# Side-chain replacements in a nanobody against a MoaD/ThiS family protein

The target is a bacterial MoaD/ThiS family protein.

Target sequence: MELHLGGYLGWYLPQKSGRLTIHLDKPIPLIELVTQLKLPSAEIAIAAVNGTLVSLHDAEVSDGDQVELHPPIGGG

Starting nanobody, numbered sequentially along the chain: QVQLQESGGGLVQPGSSLRLSCAASGFTFEELIMAWVRQAPGKGPEWVSSIIPGGNIRWYATSVKGRFSISRDNPSKTLYLQMNSLRPEDSAVYYCARELDDDEDGEWFYRGQGTQVTVSS

All structures and changes in binding described here are computed predictions, not measurements.

## Asn56Arg/Trp108Tyr/Phe109Glu

Asn56Arg/Trp108Tyr/Phe109Glu comes out ahead of the starting design in the prediction and becomes the parent, the design that variants are built on and compared with. In CDR2, Arg56 keeps the asparagine's backbone hydrogen bond with target Asp25 and adds a salt bridge to Glu32, on a target helix. In CDR3, Tyr108 lies against target Pro14 as the tryptophan does, and neither residue at 109 makes a lasting contact. The new charge pair is the likeliest source of the gain, though it is not isolated.

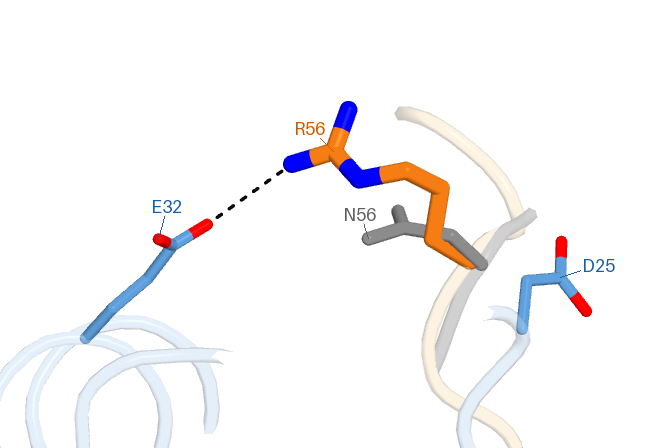
Asn56Arg beside target Asp25 and Glu32, with the old side chain gray, the new one orange and target residues blue. Dashes in these pictures mark polar contacts in a single prediction; a bond that most other predictions lack is treated as absent in the text.

## Arg56Leu/Ile57Glu/Arg58His

The predicted effect of Arg56Leu/Ile57Glu/Arg58His is strongly negative. The variant cannot be placed reliably, so we can only reason from the parent. There, the two CDR2 arginines pair with target Glu32 and Asp25, while Ile57 nestles among target Leu24, Ile28, Leu33 and Gln36. Removing both arginines while pushing a carboxylate into that largely hydrophobic patch is probably costly.

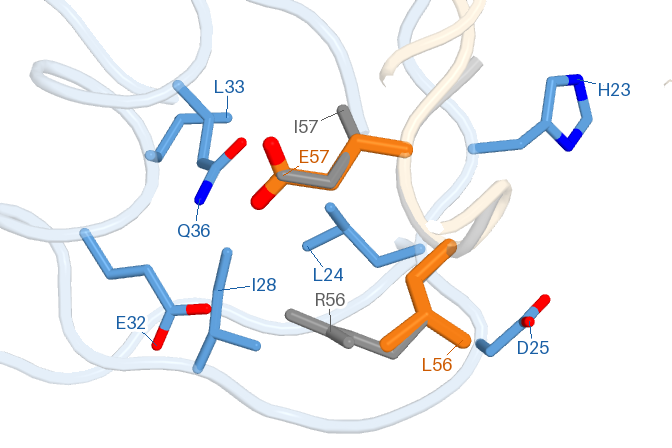
Ile57Glu and Arg56Leu laid onto the parent's pose, near target Leu24, Asp25, Ile28, Glu32 and Leu33.

## Arg56His/Arg58Phe/Trp59Phe

Arg56His/Arg58Phe/Trp59Phe ranks far lower than the parent, and its binding mode is uncertain. Both salt-bridging arginines are again gone, and a smaller ring replaces the CDR2 tryptophan that covers target Leu20, Ile22 and Leu37. Any of the three could contribute.

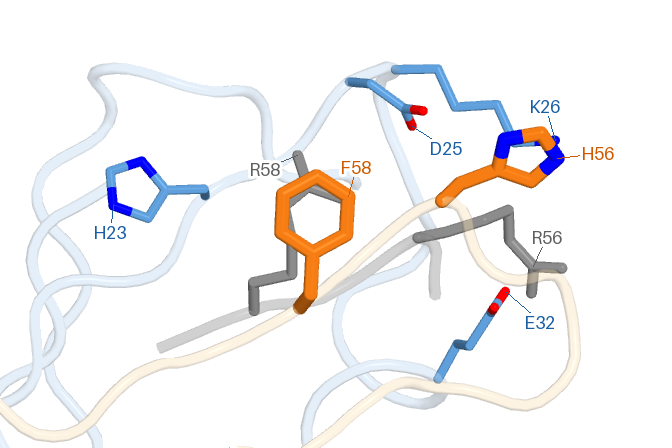
Arg56His and Arg58Phe with target His23, Asp25, Lys26 and Glu32.

## Arg58Ile/Gly106Met/Tyr108Ile

Arg58Ile/Gly106Met/Tyr108Ile is predicted to impair binding. Ile58 retains the backbone hydrogen bond with target His23 but cannot pair with Asp25, which also loses its backbone bond to binder Arg56. In CDR3, where glycine only grazes the surface, Met106 settles against target Leu13, Pro14 and Lys38, and Ile108 still meets Pro14. Binder Trp59 gains a hydrogen bond to target Gln15, but binder Ile33 and Trp47 let go of target Lys38 and Leu20. The losses seem to outweigh the gains.

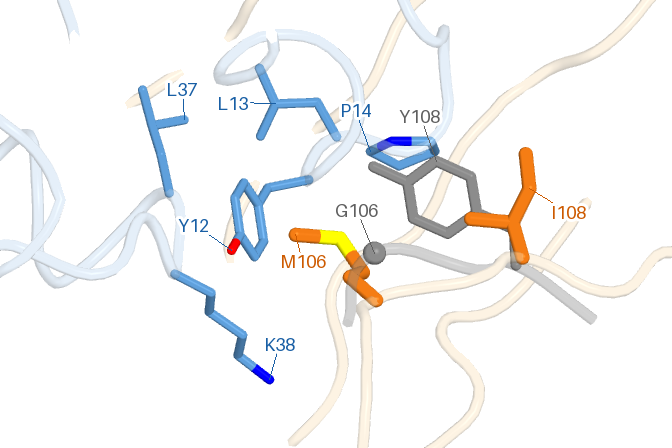
Gly106Met and Tyr108Ile with target Tyr12, Leu13, Pro14, Leu37 and Lys38.

## Arg56Asn/Glu107Asp/Tyr108Trp

Arg56Asn/Glu107Asp/Tyr108Trp, which restores two starting residues, comes out behind in the prediction. Asn56 holds the backbone of target Asp25 but gives up the bridge to Glu32. Trp108 keeps target Pro14, the shorter acid at 107 loses only marginal contacts, and framework Trp47 parts from target Leu20. This supports the idea that reaching Glu32 is worthwhile.

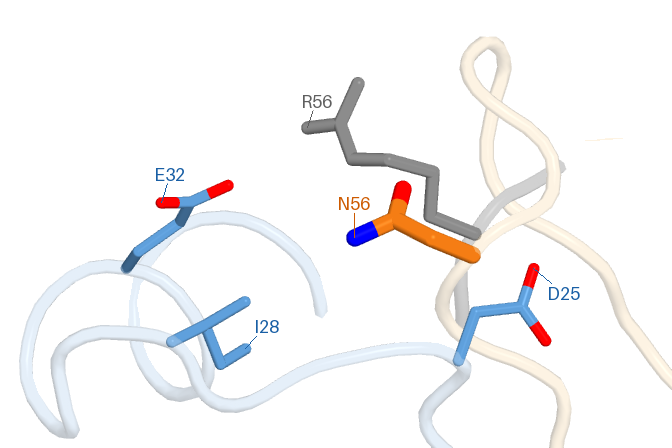
Arg56Asn with target Asp25, Ile28 and Glu32.

## Asp105Glu/Tyr108Asn

With Asp105Glu/Tyr108Asn in CDR3, the variant ranks far lower, and no dependable complex emerges. In the parent, Asp105 merely brushes target Tyr12, whereas Tyr108 rests on target Pro14. A small polar amide is a poor partner for a proline ring, which makes Asn108 the more plausible cause.

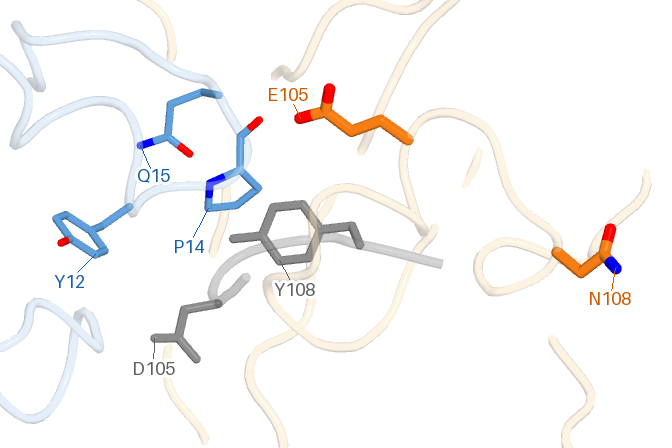
Asp105Glu and Tyr108Asn laid onto the parent's pose, with target Tyr12, Pro14 and Gln15.

## Ile57Trp/Gly106Met

Ile57Trp/Gly106Met is predicted to impair binding severely. There is no trustworthy structure to inspect, but Ile57 is already surrounded by target Leu24, Ile28, Leu33 and Gln36, and an indole may be too large for that space. Met106 finds room in an earlier variant's model, although it may share the blame here.

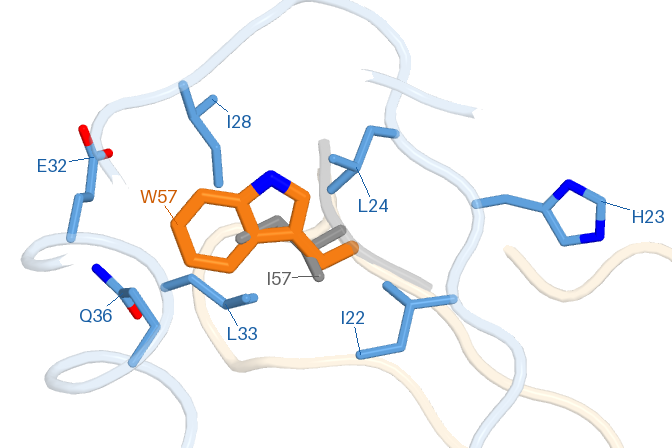
Ile57Trp among target residues including Leu24, Ile28, Leu33 and Gln36.

## Arg58Tyr/Asp105Thr

For Arg58Tyr/Asp105Thr the predicted effect is negative, and the nanobody's position on the target is unresolved. Tyrosine cannot reproduce the arginine's salt bridge with target Asp25. Since binder Asp105 is hardly engaged in the parent, the missing charge at 58 is the simpler explanation.

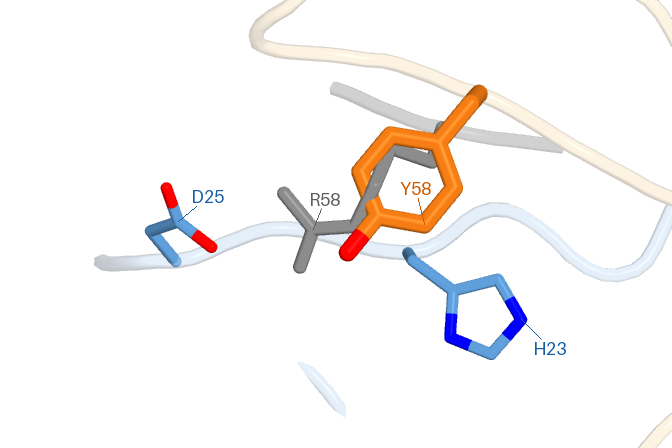
Arg58Tyr with target His23 and Asp25.

## Arg58Lys/Gly106Met/Tyr108Ile

Arg58Lys/Gly106Met/Tyr108Ile falls far behind the parent in the prediction and yields no reliable complex. It differs from Arg58Ile/Gly106Met/Tyr108Ile only at 58, yet suffers the larger setback despite keeping the charge. A positive charge alone is apparently not enough in this setting. Arginine's longer reach and forked tip may suit target Asp25, but the contacts do not explain why lysine trails isoleucine.

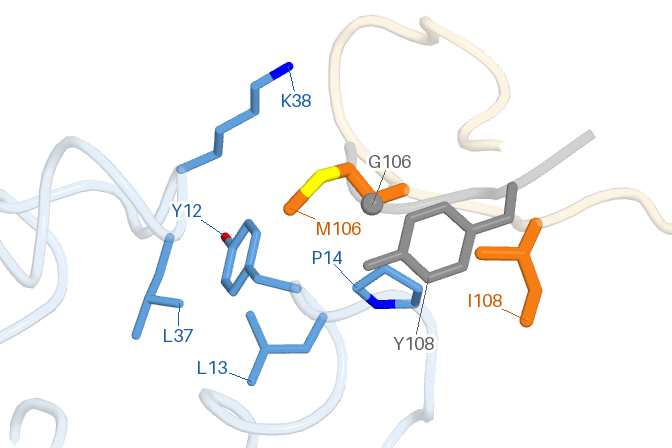
Gly106Met and Tyr108Ile near target Tyr12, Leu13, Pro14, Leu37 and Lys38.

## Arg56His/Trp59Val/Tyr108Ile

Arg56His/Trp59Val/Tyr108Ile ranks about level with the parent, which is retained. His56 exchanges the salt bridge to target Glu32 for a hydrogen bond. Val59 still covers target Leu20 and Ile22, though not Leu37, and Ile108 stays on target Pro14. Binder Asp105 gains a backbone hydrogen bond to target Lys16, while binder Ile33 loses target Lys38. With Ile57 and Arg58 intact, the three replaced positions appear to tolerate residues that do similar jobs.

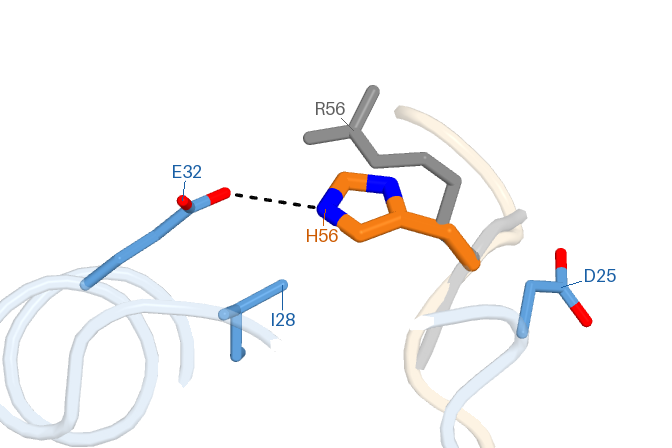
Arg56His with target Asp25, Ile28 and Glu32.

## Arg56Asn/Arg58Ser/Asp101Glu

The prediction puts Arg56Asn/Arg58Ser/Asp101Glu behind the parent. The backbone hydrogen bonds to target Asp25 and His23 survive, but both CDR2 salt bridges disappear, and framework Trp47 and Tyr60 lose their packing with target Leu20 and His23. Position 101 in CDR3 has no stable contact either way. Backbone pairing seems to need side-chain support.

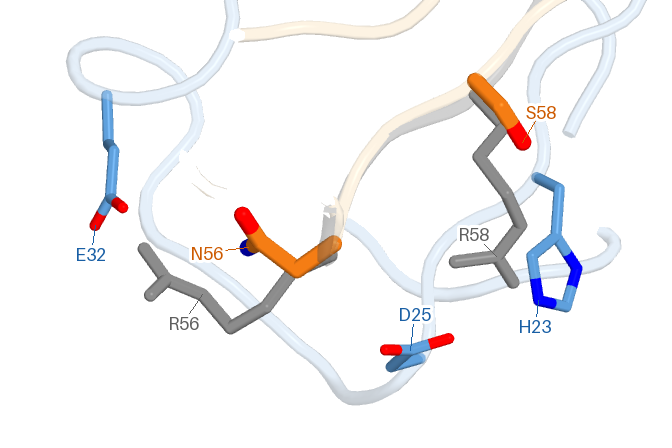
Arg56Asn and Arg58Ser with target His23, Asp25 and Glu32.

## Gly106Thr/Tyr108Pro

Gly106Thr/Tyr108Pro has a large negative predicted effect, and the model settles on no convincing arrangement. Proline removes the aromatic ring that meets target Pro14 and restricts the backbone, while threonine puts a branched side chain where there is none. Together they may distort CDR3.

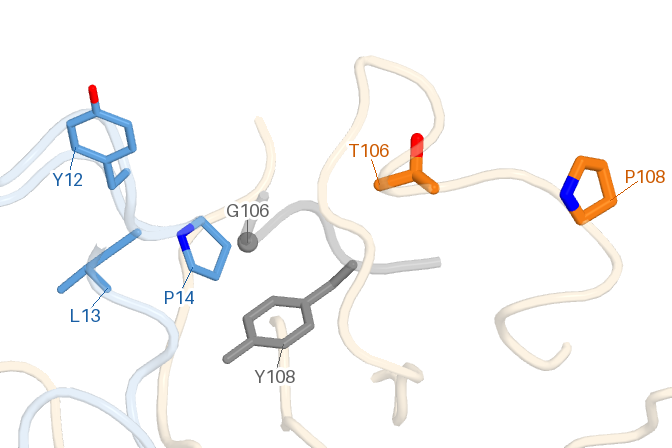
Gly106Thr and Tyr108Pro laid onto the parent's pose, with target Tyr12, Leu13 and Pro14.

## Ile33Leu/Arg56Gly/Tyr108Thr

Ile33Leu/Arg56Gly/Tyr108Thr ranks lower. In CDR1, Leu33 loses the isoleucine's contact with target Lys38 and only skims Gln36. Gly56 keeps the backbone bond to target Asp25 but has nothing to offer Glu32, and Thr108 no longer holds target Pro14. Each replacement sheds a contact, so the cost may be shared.

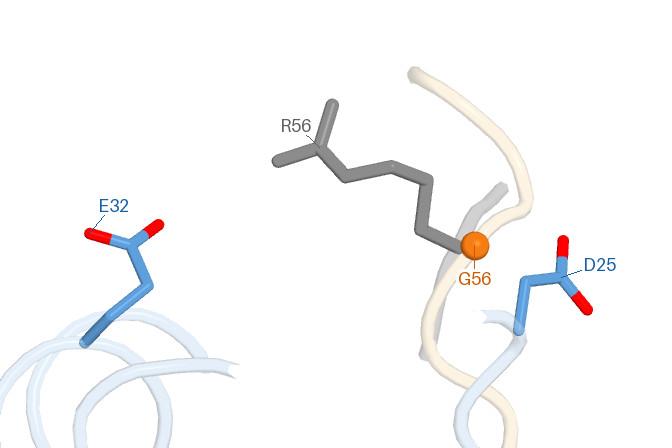
Arg56Gly with target Asp25 and Glu32.

## Asp105Glu/Gly106Pro

Asp105Glu/Gly106Pro is predicted to improve binding and becomes the new parent. Where glycine hovers near the target's Tyr12 to Pro14 stretch, Pro106 sits against Pro14, and binder Trp59 and Tyr108 now close onto target Gln15. Glu105 has no persistent partner. Proline plausibly adds nonpolar surface and steadies the loop, though the two replacements cannot be separated. The result also points to Asn108 as the trouble in Asp105Glu/Tyr108Asn.

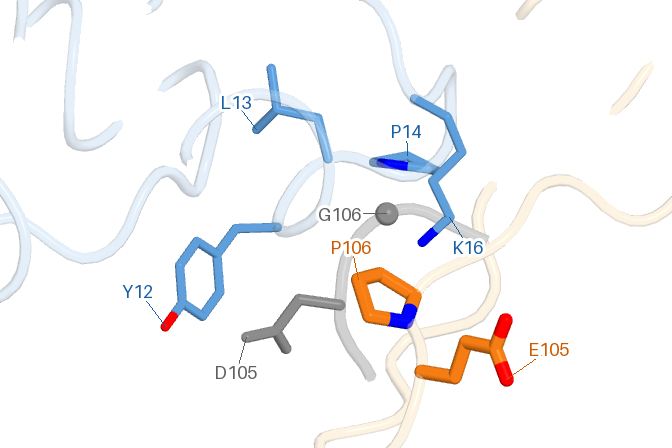
Gly106Pro and Asp105Glu with target Tyr12, Leu13, Pro14 and Lys16.

## Arg58Ser/Glu107Lys

Against this parent, Arg58Ser/Glu107Lys comes out behind in the prediction. Ser58 preserves the backbone bond with target His23 but forfeits the bridge to Asp25, and binder Trp59 slips off target Gln15. Residue 107 stays at the fringe of target Pro14 with either charge, so the lost arginine is the likelier cause.

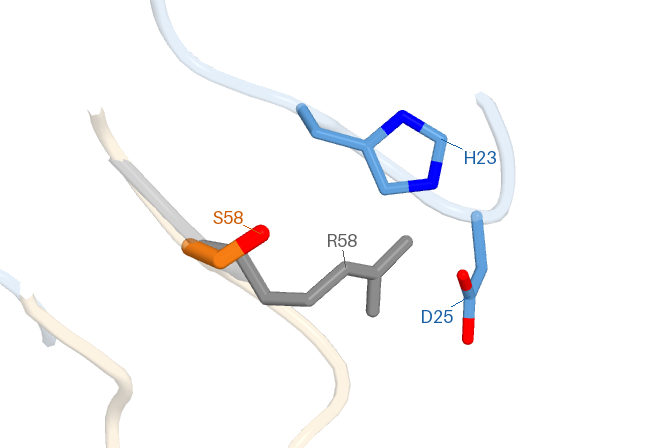
Arg58Ser with target His23 and Asp25.

## Arg58Glu/Pro106Ile

Arg58Glu/Pro106Ile ranks far lower, with a complex too uncertain to read. In the parent's geometry, Glu58 would face target Asp25, turning attraction into repulsion. Exchanging the proline beside target Pro14 for a branched residue may add to the penalty.

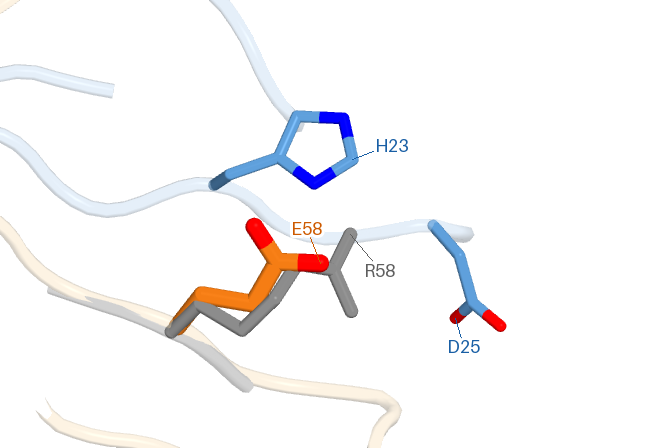
Arg58Glu with target His23 and Asp25.

## Arg56Tyr/Pro106Met

The predicted effect of Arg56Tyr/Pro106Met is positive, and both replacements are kept. Tyr56 retains the backbone bond with target Asp25, trades the Glu32 salt bridge for a hydrogen bond, and lays its ring across target Asp25, Ile28 and Glu32. Position 56 therefore seems not to require a charge.

Met106 stays on target Pro14 and forms a backbone hydrogen bond with Tyr12. Binder Glu105 now leans on target Tyr12 and pairs with Lys16, while binder Trp59 and Tyr108 release target Gln15. Replacing proline frees a backbone NH, which may help CDR3 reseat, but either replacement could carry the gain.

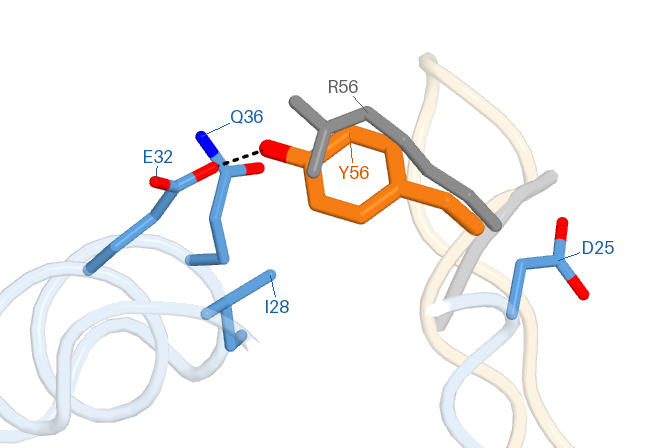
Arg56Tyr with target Asp25, Ile28, Glu32 and Gln36.

## The final design and what the target wants

This last variant is the best overall. It carries Asn56Tyr/Asp105Glu/Gly106Met/Trp108Tyr/Phe109Glu and ranks far higher than the start, with an interface predicted at moderate confidence.

Final sequence: QVQLQESGGGLVQPGSSLRLSCAASGFTFEELIMAWVRQAPGKGPEWVSSIIPGGYIRWYATSVKGRFSISRDNPSKTLYLQMNSLRPEDSAVYYCARELDDDEEMEYEYRGQGTQVTVSS

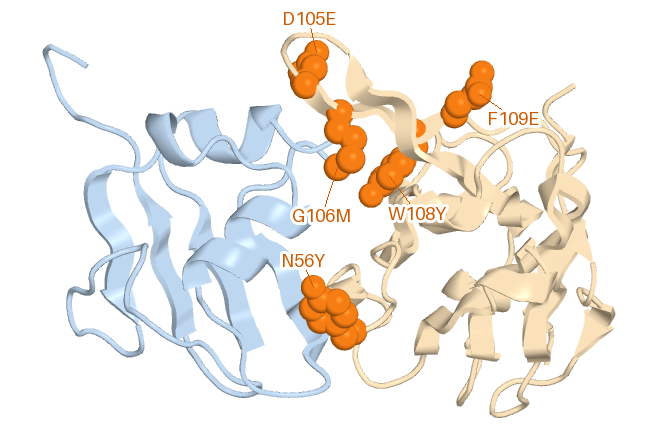
The final complex, with the target pale blue, the binder pale orange and side chains that differ from the start as orange spheres.

The predictions favor a binder that runs CDR2 along the target's strand, with binder residues 56, 58 and 60 bonding backbone to backbone with target Asp25, His23 and Thr21. They favor a medium-sized hydrophobic side chain, isoleucine, at 57 and arginine at 58, opposite target Asp25. Every variant that replaces either ranks lower, though always alongside other changes. Position 56 does best with a side chain that reaches target Glu32, as tyrosine and arginine do, and 59 supplies nonpolar cover for target Leu20 and Ile22.

In CDR3, the favored designs put nonpolar surface against target Pro14: proline or methionine at 106, and tyrosine at 108, where isoleucine also appears tolerable. Context matters, since Met106 also occurs in losing variants that alter 57 or 58. Around this core, binder Lys65, Glu99 and Glu105 pair with target Glu2, Lys38 and Lys16, and binder Ile33, Trp47 and Ile52 add packing, although none is tested alone.

The predictions argue against an acid or a bulky ring at 57, any substitute tried for Arg58 (even lysine), short side chains at 56, and small polar residues or proline at 108.